The target was the Rieske iron-sulfur subunit of the cytochrome bc1 complex.

Target sequence (residues written without a prefix): MTSPTTRRTVLLATGGAAAALTVGCSQYGDGSSSSSKKSTNASAGQELSKTSDIPVGGGKIFADEKVVVTQPTKDDFKAFSAICTHQGCTVATVADGLIHCPCHQSEFRIADGSVARGPAPKPLPAEQITVVGGAIRLA

Starting antibody Fv (heavy chain H: and light chain L:, each numbered sequentially): VH: QVQLQESGPGLVKPSETLSLTCSVSGASMDDYDWIWIRQPAGKGLEWIGRFFIGAITRYNPSLRSRVTMSVDTSKNQFSLKLTSVTAADTAVYYCARSDPYNDAGGTFQYWGQGTLVTVSS VL: DIQMTQSPATLSASVGDRVSITCRASQSIQIFLAWYQQKPGKAPKLLIYKASSLHSGVPSRFSGSGSGSEFTLTISSLQPDDFAIYYCQQYLAYPFTFGQGTKVEIK

All structures and binding effects described here came from computation, and none was measured.

H:D33N + H:Y101F + L:L92P + L:Y94H was a large predicted loss for binding. In the starting design, H:D33 formed a salt bridge with R117, H:Y101 lay against P119 and L:Y94 against H100. L:L92 touched A92 and P102 and hydrogen-bonded to H100 through its backbone. The variant could not be placed reliably on the target. Removing the charge opposite R117 and constraining the CDR-L3 backbone with proline were both plausible causes, but neither was tested alone. The starting design remained the working design, the best so far and the base for the next step.

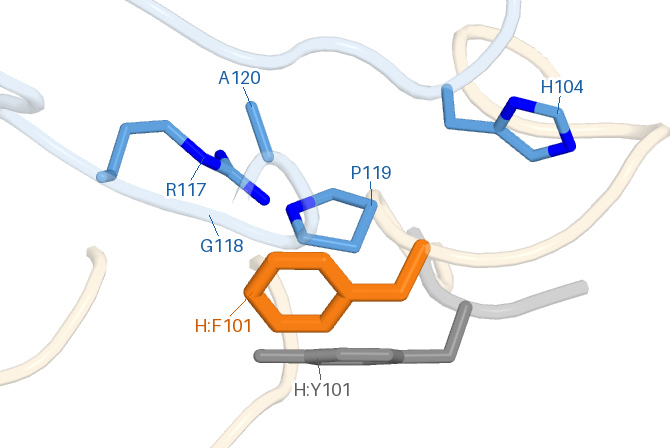
H:Y101F near R117, G118 and P119, overlaid on the earlier pose, with the old side chain in gray, the new one in orange and target residues in blue. These views use one predicted model apiece and draw its polar contacts as dashes; the text goes by what most predictions agree on, which may be fewer bonds.

The H:A55Y variant's predicted affinity for the target decreased sharply. H:A55, in CDR-H2, rested against R117, and the tyrosine reached both R117 and A116. The added contact did not explain the loss, though a large ring may have been awkward so close to this target loop. Alanine was retained.

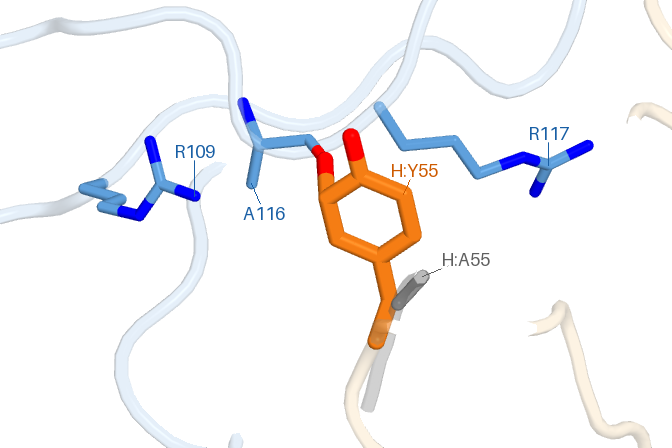
H:A55Y with target residues R109, A116 and R117.

Within the binder, the H:P100R change greatly decreased modelled affinity. The CDR-H3 proline had sat against R117, and with arginine in its place no dependable pose emerged. A long, positive side chain next to the target's own arginine probably brought both crowding and repulsion. The mutation was dropped.

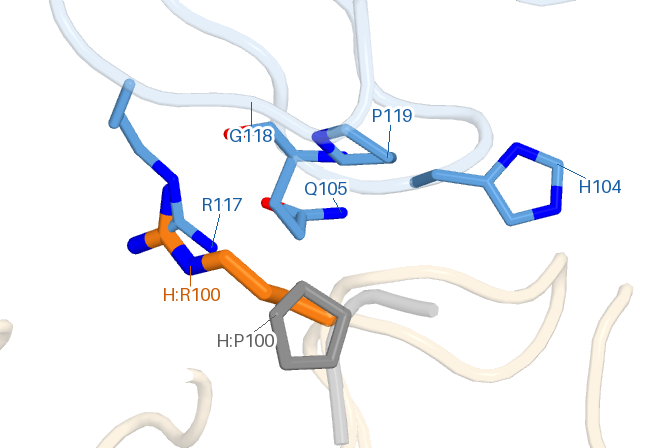
H:P100R overlaid on the earlier pose, near H104, R117 and P119.

L:Y94K seemed to hurt binding in the prediction. The tyrosine in CDR-L3 had leaned on H100, whereas the lysine hydrogen-bonded to H100 and formed a salt bridge with E107. These polar contacts apparently did not make up for the ring, perhaps because H:R50 and H:R58 already supplied E107 with positive charge. Tyrosine stayed.

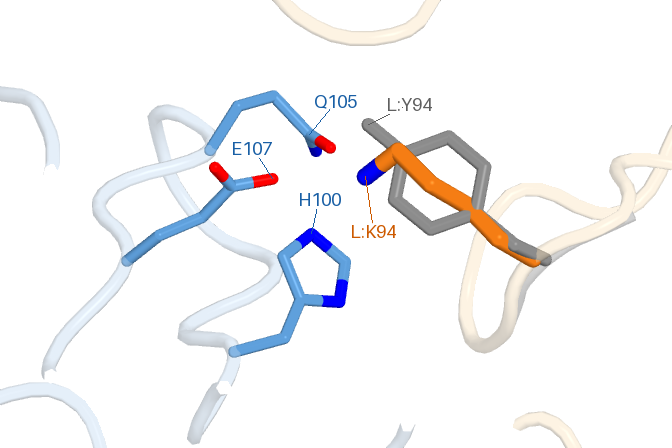
L:Y94K with H100, Q105 and E107.

H:P100A was a predicted gain for binding. Where proline had pressed against R117, alanine only grazed H104, R117 and P119. Its neighbors did more, however: H:Y101 gained contact with G118, and H:D103 gained a hydrogen bond to H104. Taken with the arginine result, this suggested that a small residue here let CDR-H3 settle against the target. The variant became the working design.

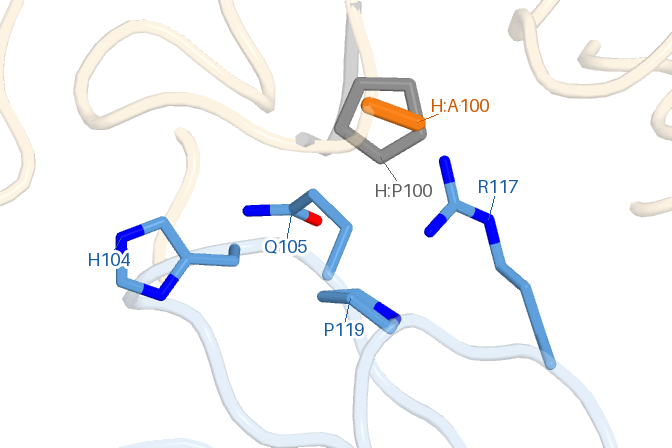
H:P100A with H104, Q105, R117 and P119.

With H:F52S + H:Y101D + H:D103E + L:L92I, predicted affinity decreased. Serine gave up most of the contact that H:F52 had made with R117, and H:D101 merely brushed H104 and P119, where tyrosine had covered G118 and P119. H:E103 kept the hydrogen bond to H104 and also lay against it. L:I92 preserved the leucine's contacts, and L:A93 came to touch T93. Losing the aromatic ring beside R117 was a reasonable suspect, though the step did not isolate it. None of these mutations was kept.

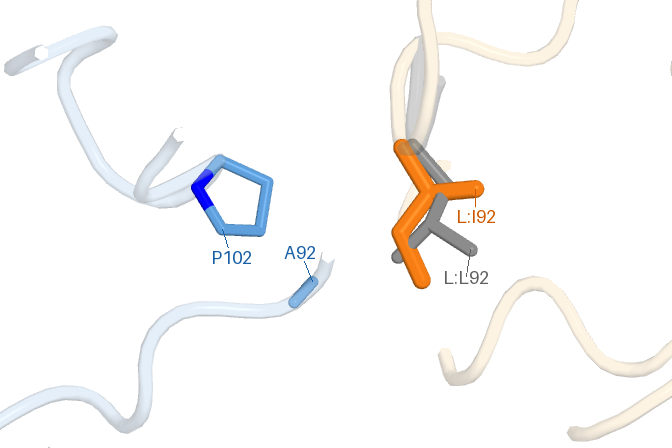
L:L92I with A92 and P102.

The H:D30E change did not appreciably alter computed affinity. Neither residue made a lasting contact from this CDR-H1 position, so lengthening the side chain while keeping its charge presumably changed little at the interface. The working design kept aspartate.

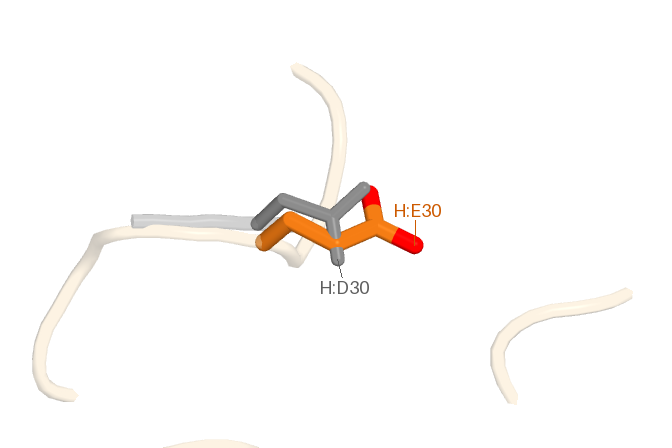
H:D30E, with no target residue near enough to be drawn.

H:D103T + H:G105Y + L:K50A + L:F96V appeared to hurt predicted binding badly. Beforehand, H:D103 hydrogen-bonded to H104, the backbone of H:G105 hydrogen-bonded to Q105, L:K50 just reached C103, and L:F96 rested on H100. The variant had no trustworthy pose. Tyrosine may have been too bulky for a site where the backbone approached the target, but the other mutations also disturbed contacts along this stretch. The set was discarded.

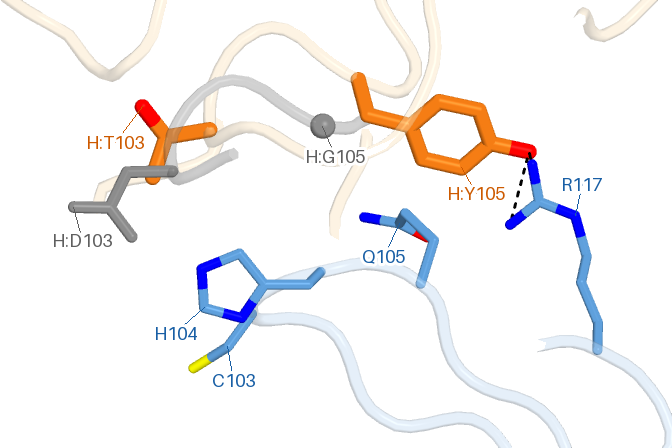
H:G105Y and H:D103T with C103, H104, Q105 and R117.

H:Y101E was a gain for binding in the model. Tyrosine had lain over G118 and P119, while glutamate held no persistent contact in this structure. The contacts therefore offered no explanation, beyond showing that the prediction did not need a ring here. The mutation was carried into the working design.

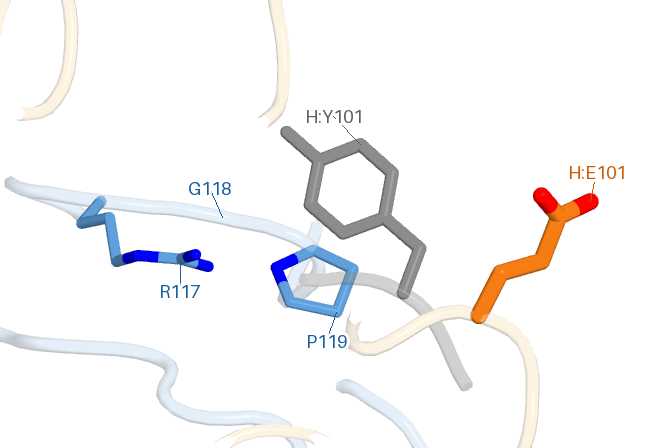
H:Y101E with R117, G118 and P119.

Predicted affinity fell steeply for the H:F52I + H:G54L + H:D103N + L:L92Y variant. In the working design, H:F52 lay against R117, H:G54 skimmed A116 and H:D103 hydrogen-bonded to H104. L:L92 touched A92, T93 and P102, with its backbone bonded to H100. No reliable complex was obtained after the changes. Ring loss at H:52 and added bulk near A116 both echoed earlier losses, but the cause could not be singled out. The working design was unchanged.

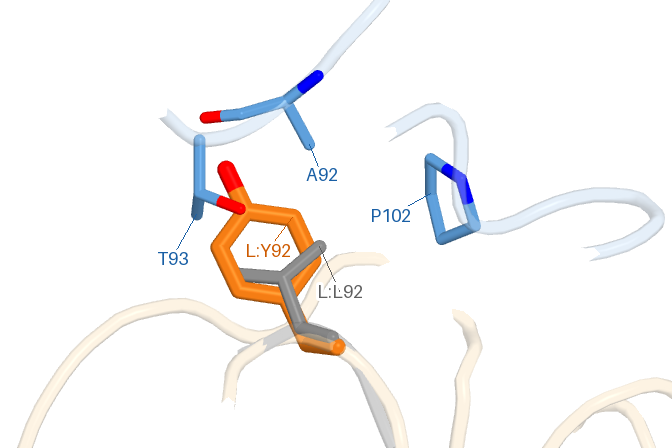
L:L92Y overlaid on the earlier pose, with A92, T93 and P102.

Together, H:D31N + H:G105A + L:Y91T + L:L92F increased the binder's expected affinity. H:31 stayed clear of the target. H:A105 traded the glycine's backbone hydrogen bond to Q105 for contact with H104. Q105 instead bonded to the backbone of L:T91, where tyrosine had only lightly touched H100, P102 and Q105. L:F92 kept the leucine's contacts with A92, T93 and P102 and the backbone bond to H100. Elsewhere, L:K50 settled against C103 and hydrogen-bonded to its backbone, while L:F96 lost contact with H100. A closer fit along C103 to Q105 may have been responsible, but no single mutation could be credited. All four entered the working design.

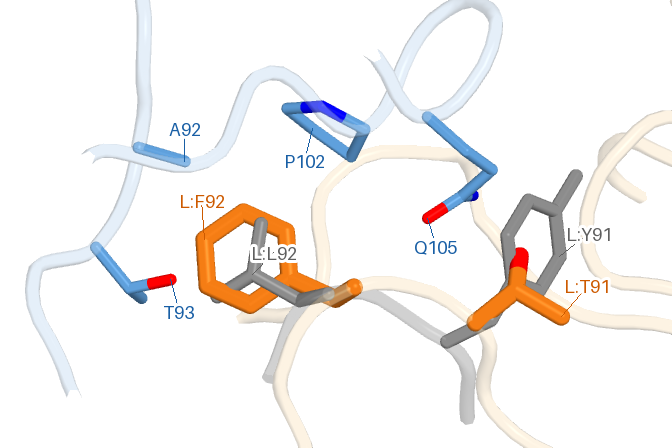
L:L92F and L:Y91T with A92, T93, P102 and Q105.

H:G106A seemed to harm modelled binding. The CDR-H3 glycine had made only slight contact with Q105. Alanine pressed against that residue, and the backbone hydrogen bond from L:T91 to Q105 disappeared. The added methyl group probably nudged Q105 away from its partner, so glycine was retained.

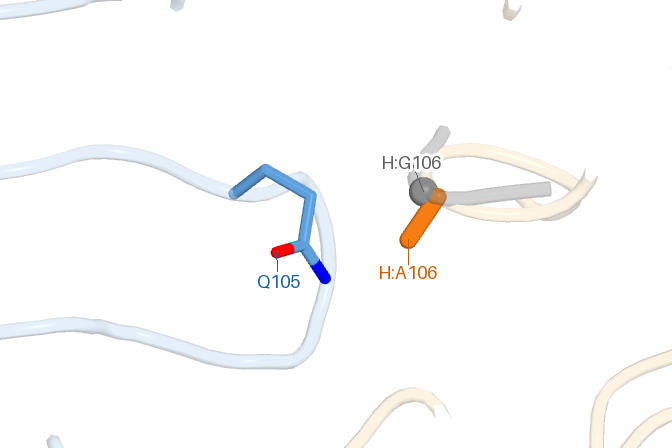
H:G106A with Q105.

H:R58S was a major loss for predicted binding. This CDR-H2 arginine had formed salt bridges with D96 and E107, hydrogen-bonded to the backbone of A95 and lain along L98. Serine sustained none of that. L:Y94 also shifted, leaving H100 and hydrogen-bonding to E107. Arginine appeared to suit the site because its charged tip met the acidic residues while its length covered a hydrophobic one. It stayed in the working design.

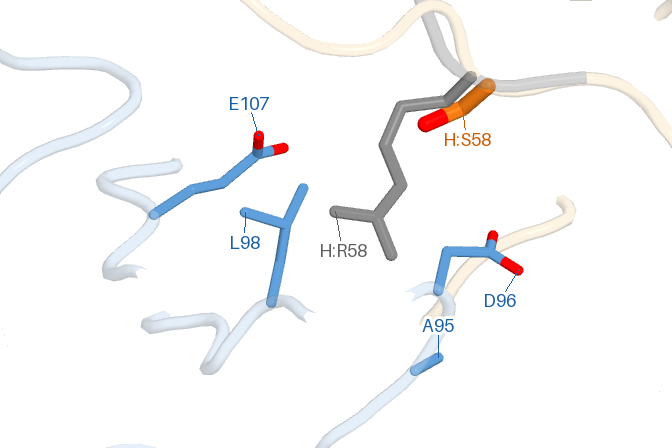
H:R58S with A95, D96, L98 and E107.

The H:E101Q variant's predicted affinity was essentially maintained. In the current working design glutamate rested against P119, and glutamine touched it more faintly. Since the neutral amide did about as well, negative charge was unlikely to explain the earlier gain from H:Y101E. Glutamate was kept.

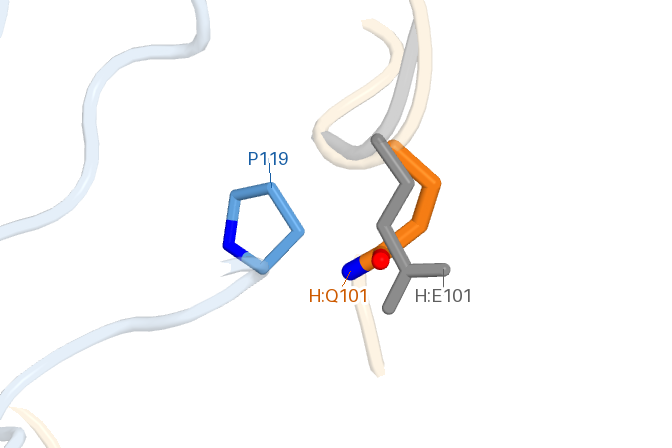
H:E101Q with P119.

Within the binder, H:R50E strongly decreased computed affinity. H:R50, in CDR-H2, had formed a salt bridge with E107 while sitting close to the like-charged R117. Glutamate switched partners and paired with R117. Meanwhile H:R58 lost its contacts with A95 and L98, and L:K50 no longer lay against C103. The new salt bridge seemed a poor exchange for the one to E107 and the surrounding contacts, and the mutation was set aside.

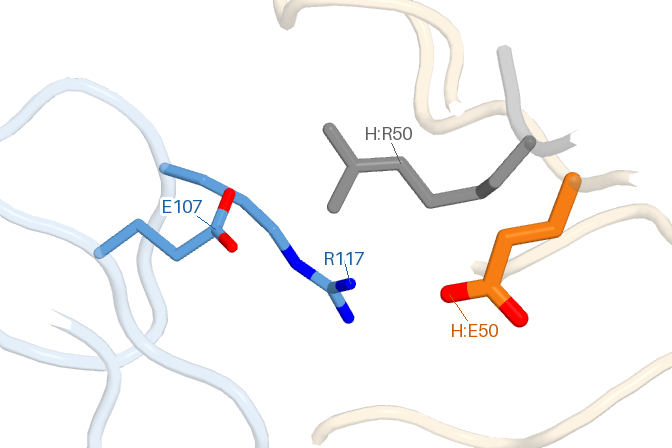
H:R50E with E107 and R117.

H:R50M looked very damaging to predicted binding. Methionine removed the like-charge pairing with R117, which it scarcely touched, but also gave up the salt bridge to E107. H:R58 again lost A95 and L98. With acidic and neutral replacements both faring poorly, the inference was that pairing with E107, and perhaps holding H:R58 in place, outweighed any repulsion from R117. Arginine remained.

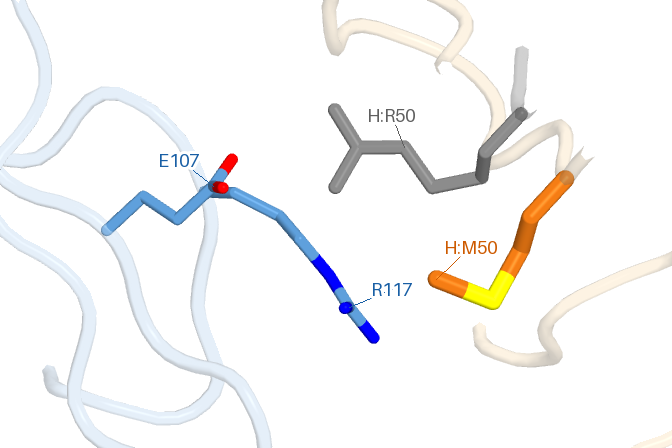
H:R50M with E107 and R117.

H:D33R + H:R58Q + H:E101D + L:F32W was a large loss for binding in the prediction. The original residues had provided the H:D33 salt bridge to R117, the H:R58 contacts with A95, D96, L98 and E107, the H:E101 contact with P119, and the L:F32 contacts with P102 and C103. The variant yielded no convincing pose. Reversing the charge opposite R117 and neutralizing H:58 were likely contributors, although their shares could not be separated. The set was not adopted.

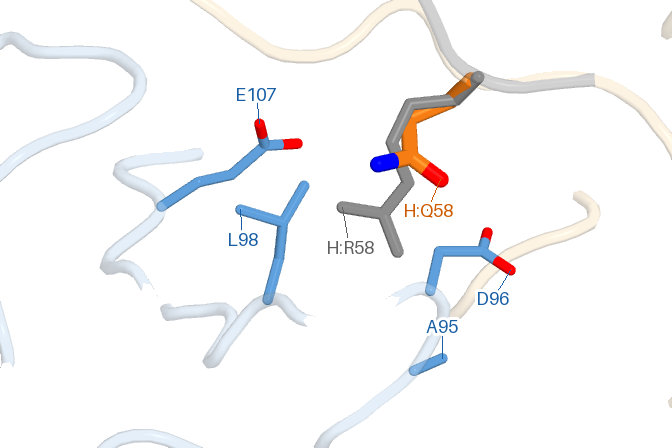
H:R58Q overlaid on the earlier pose, with A95, D96, L98 and E107.

The best design overall carried H:D31N + H:P100A + H:Y101E + H:G105A + L:Y91T + L:L92F. It was predicted to bind far better than the starting design, and its interface was modelled with confidence.

Final sequence: VH: QVQLQESGPGLVKPSETLSLTCSVSGASMDNYDWIWIRQPAGKGLEWIGRFFIGAITRYNPSLRSRVTMSVDTSKNQFSLKLTSVTAADTAVYYCARSDAENDAAGTFQYWGQGTLVTVSS VL: DIQMTQSPATLSASVGDRVSITCRASQSIQIFLAWYQQKPGKAPKLLIYKASSLHSGVPSRFSGSGSGSEFTLTISSLQPDDFAIYYCQQTFAYPFTFGQGTKVEIK

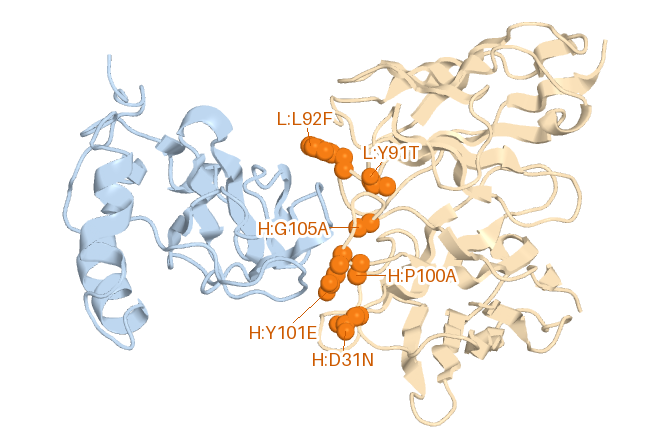
The whole final complex, with the target in pale blue, the binder in pale orange and side chains that differ from the start as orange spheres.

The predictions favored a binder that answered the target's charged residues. Arginines at H:50 and H:58 had the strongest support, both pairing with E107 and H:R58 also engaging D96, A95 and L98. Framework H:R64 added a salt bridge to D96, and H:I56 covered L98. R117 was met by acidic H:D33 and aromatic H:F52, although those two were changed only alongside other mutations.

Along H100 to Q105, the favored design combined rings with hydrogen bonds. Tyrosine at L:94 was preferred to lysine against H100, L:F32 covered P102 and C103, and L:F92 covered A92, T93 and P102. The backbones of L:F92 and L:T91 bonded to H100 and Q105, L:K50 to the backbone of C103, and H:D103 to H104. In CDR-H3, the predictions favored alanine at H:100, glutamate or glutamine at H:101, and glycine at H:106, with alanine accommodated at H:105.

They disfavored replacing the H:50 or H:58 arginine, putting a long positive side chain at H:100, and adding bulk at H:55 or H:106. A new contact or salt bridge was not enough to improve predicted binding when it displaced the interactions already there.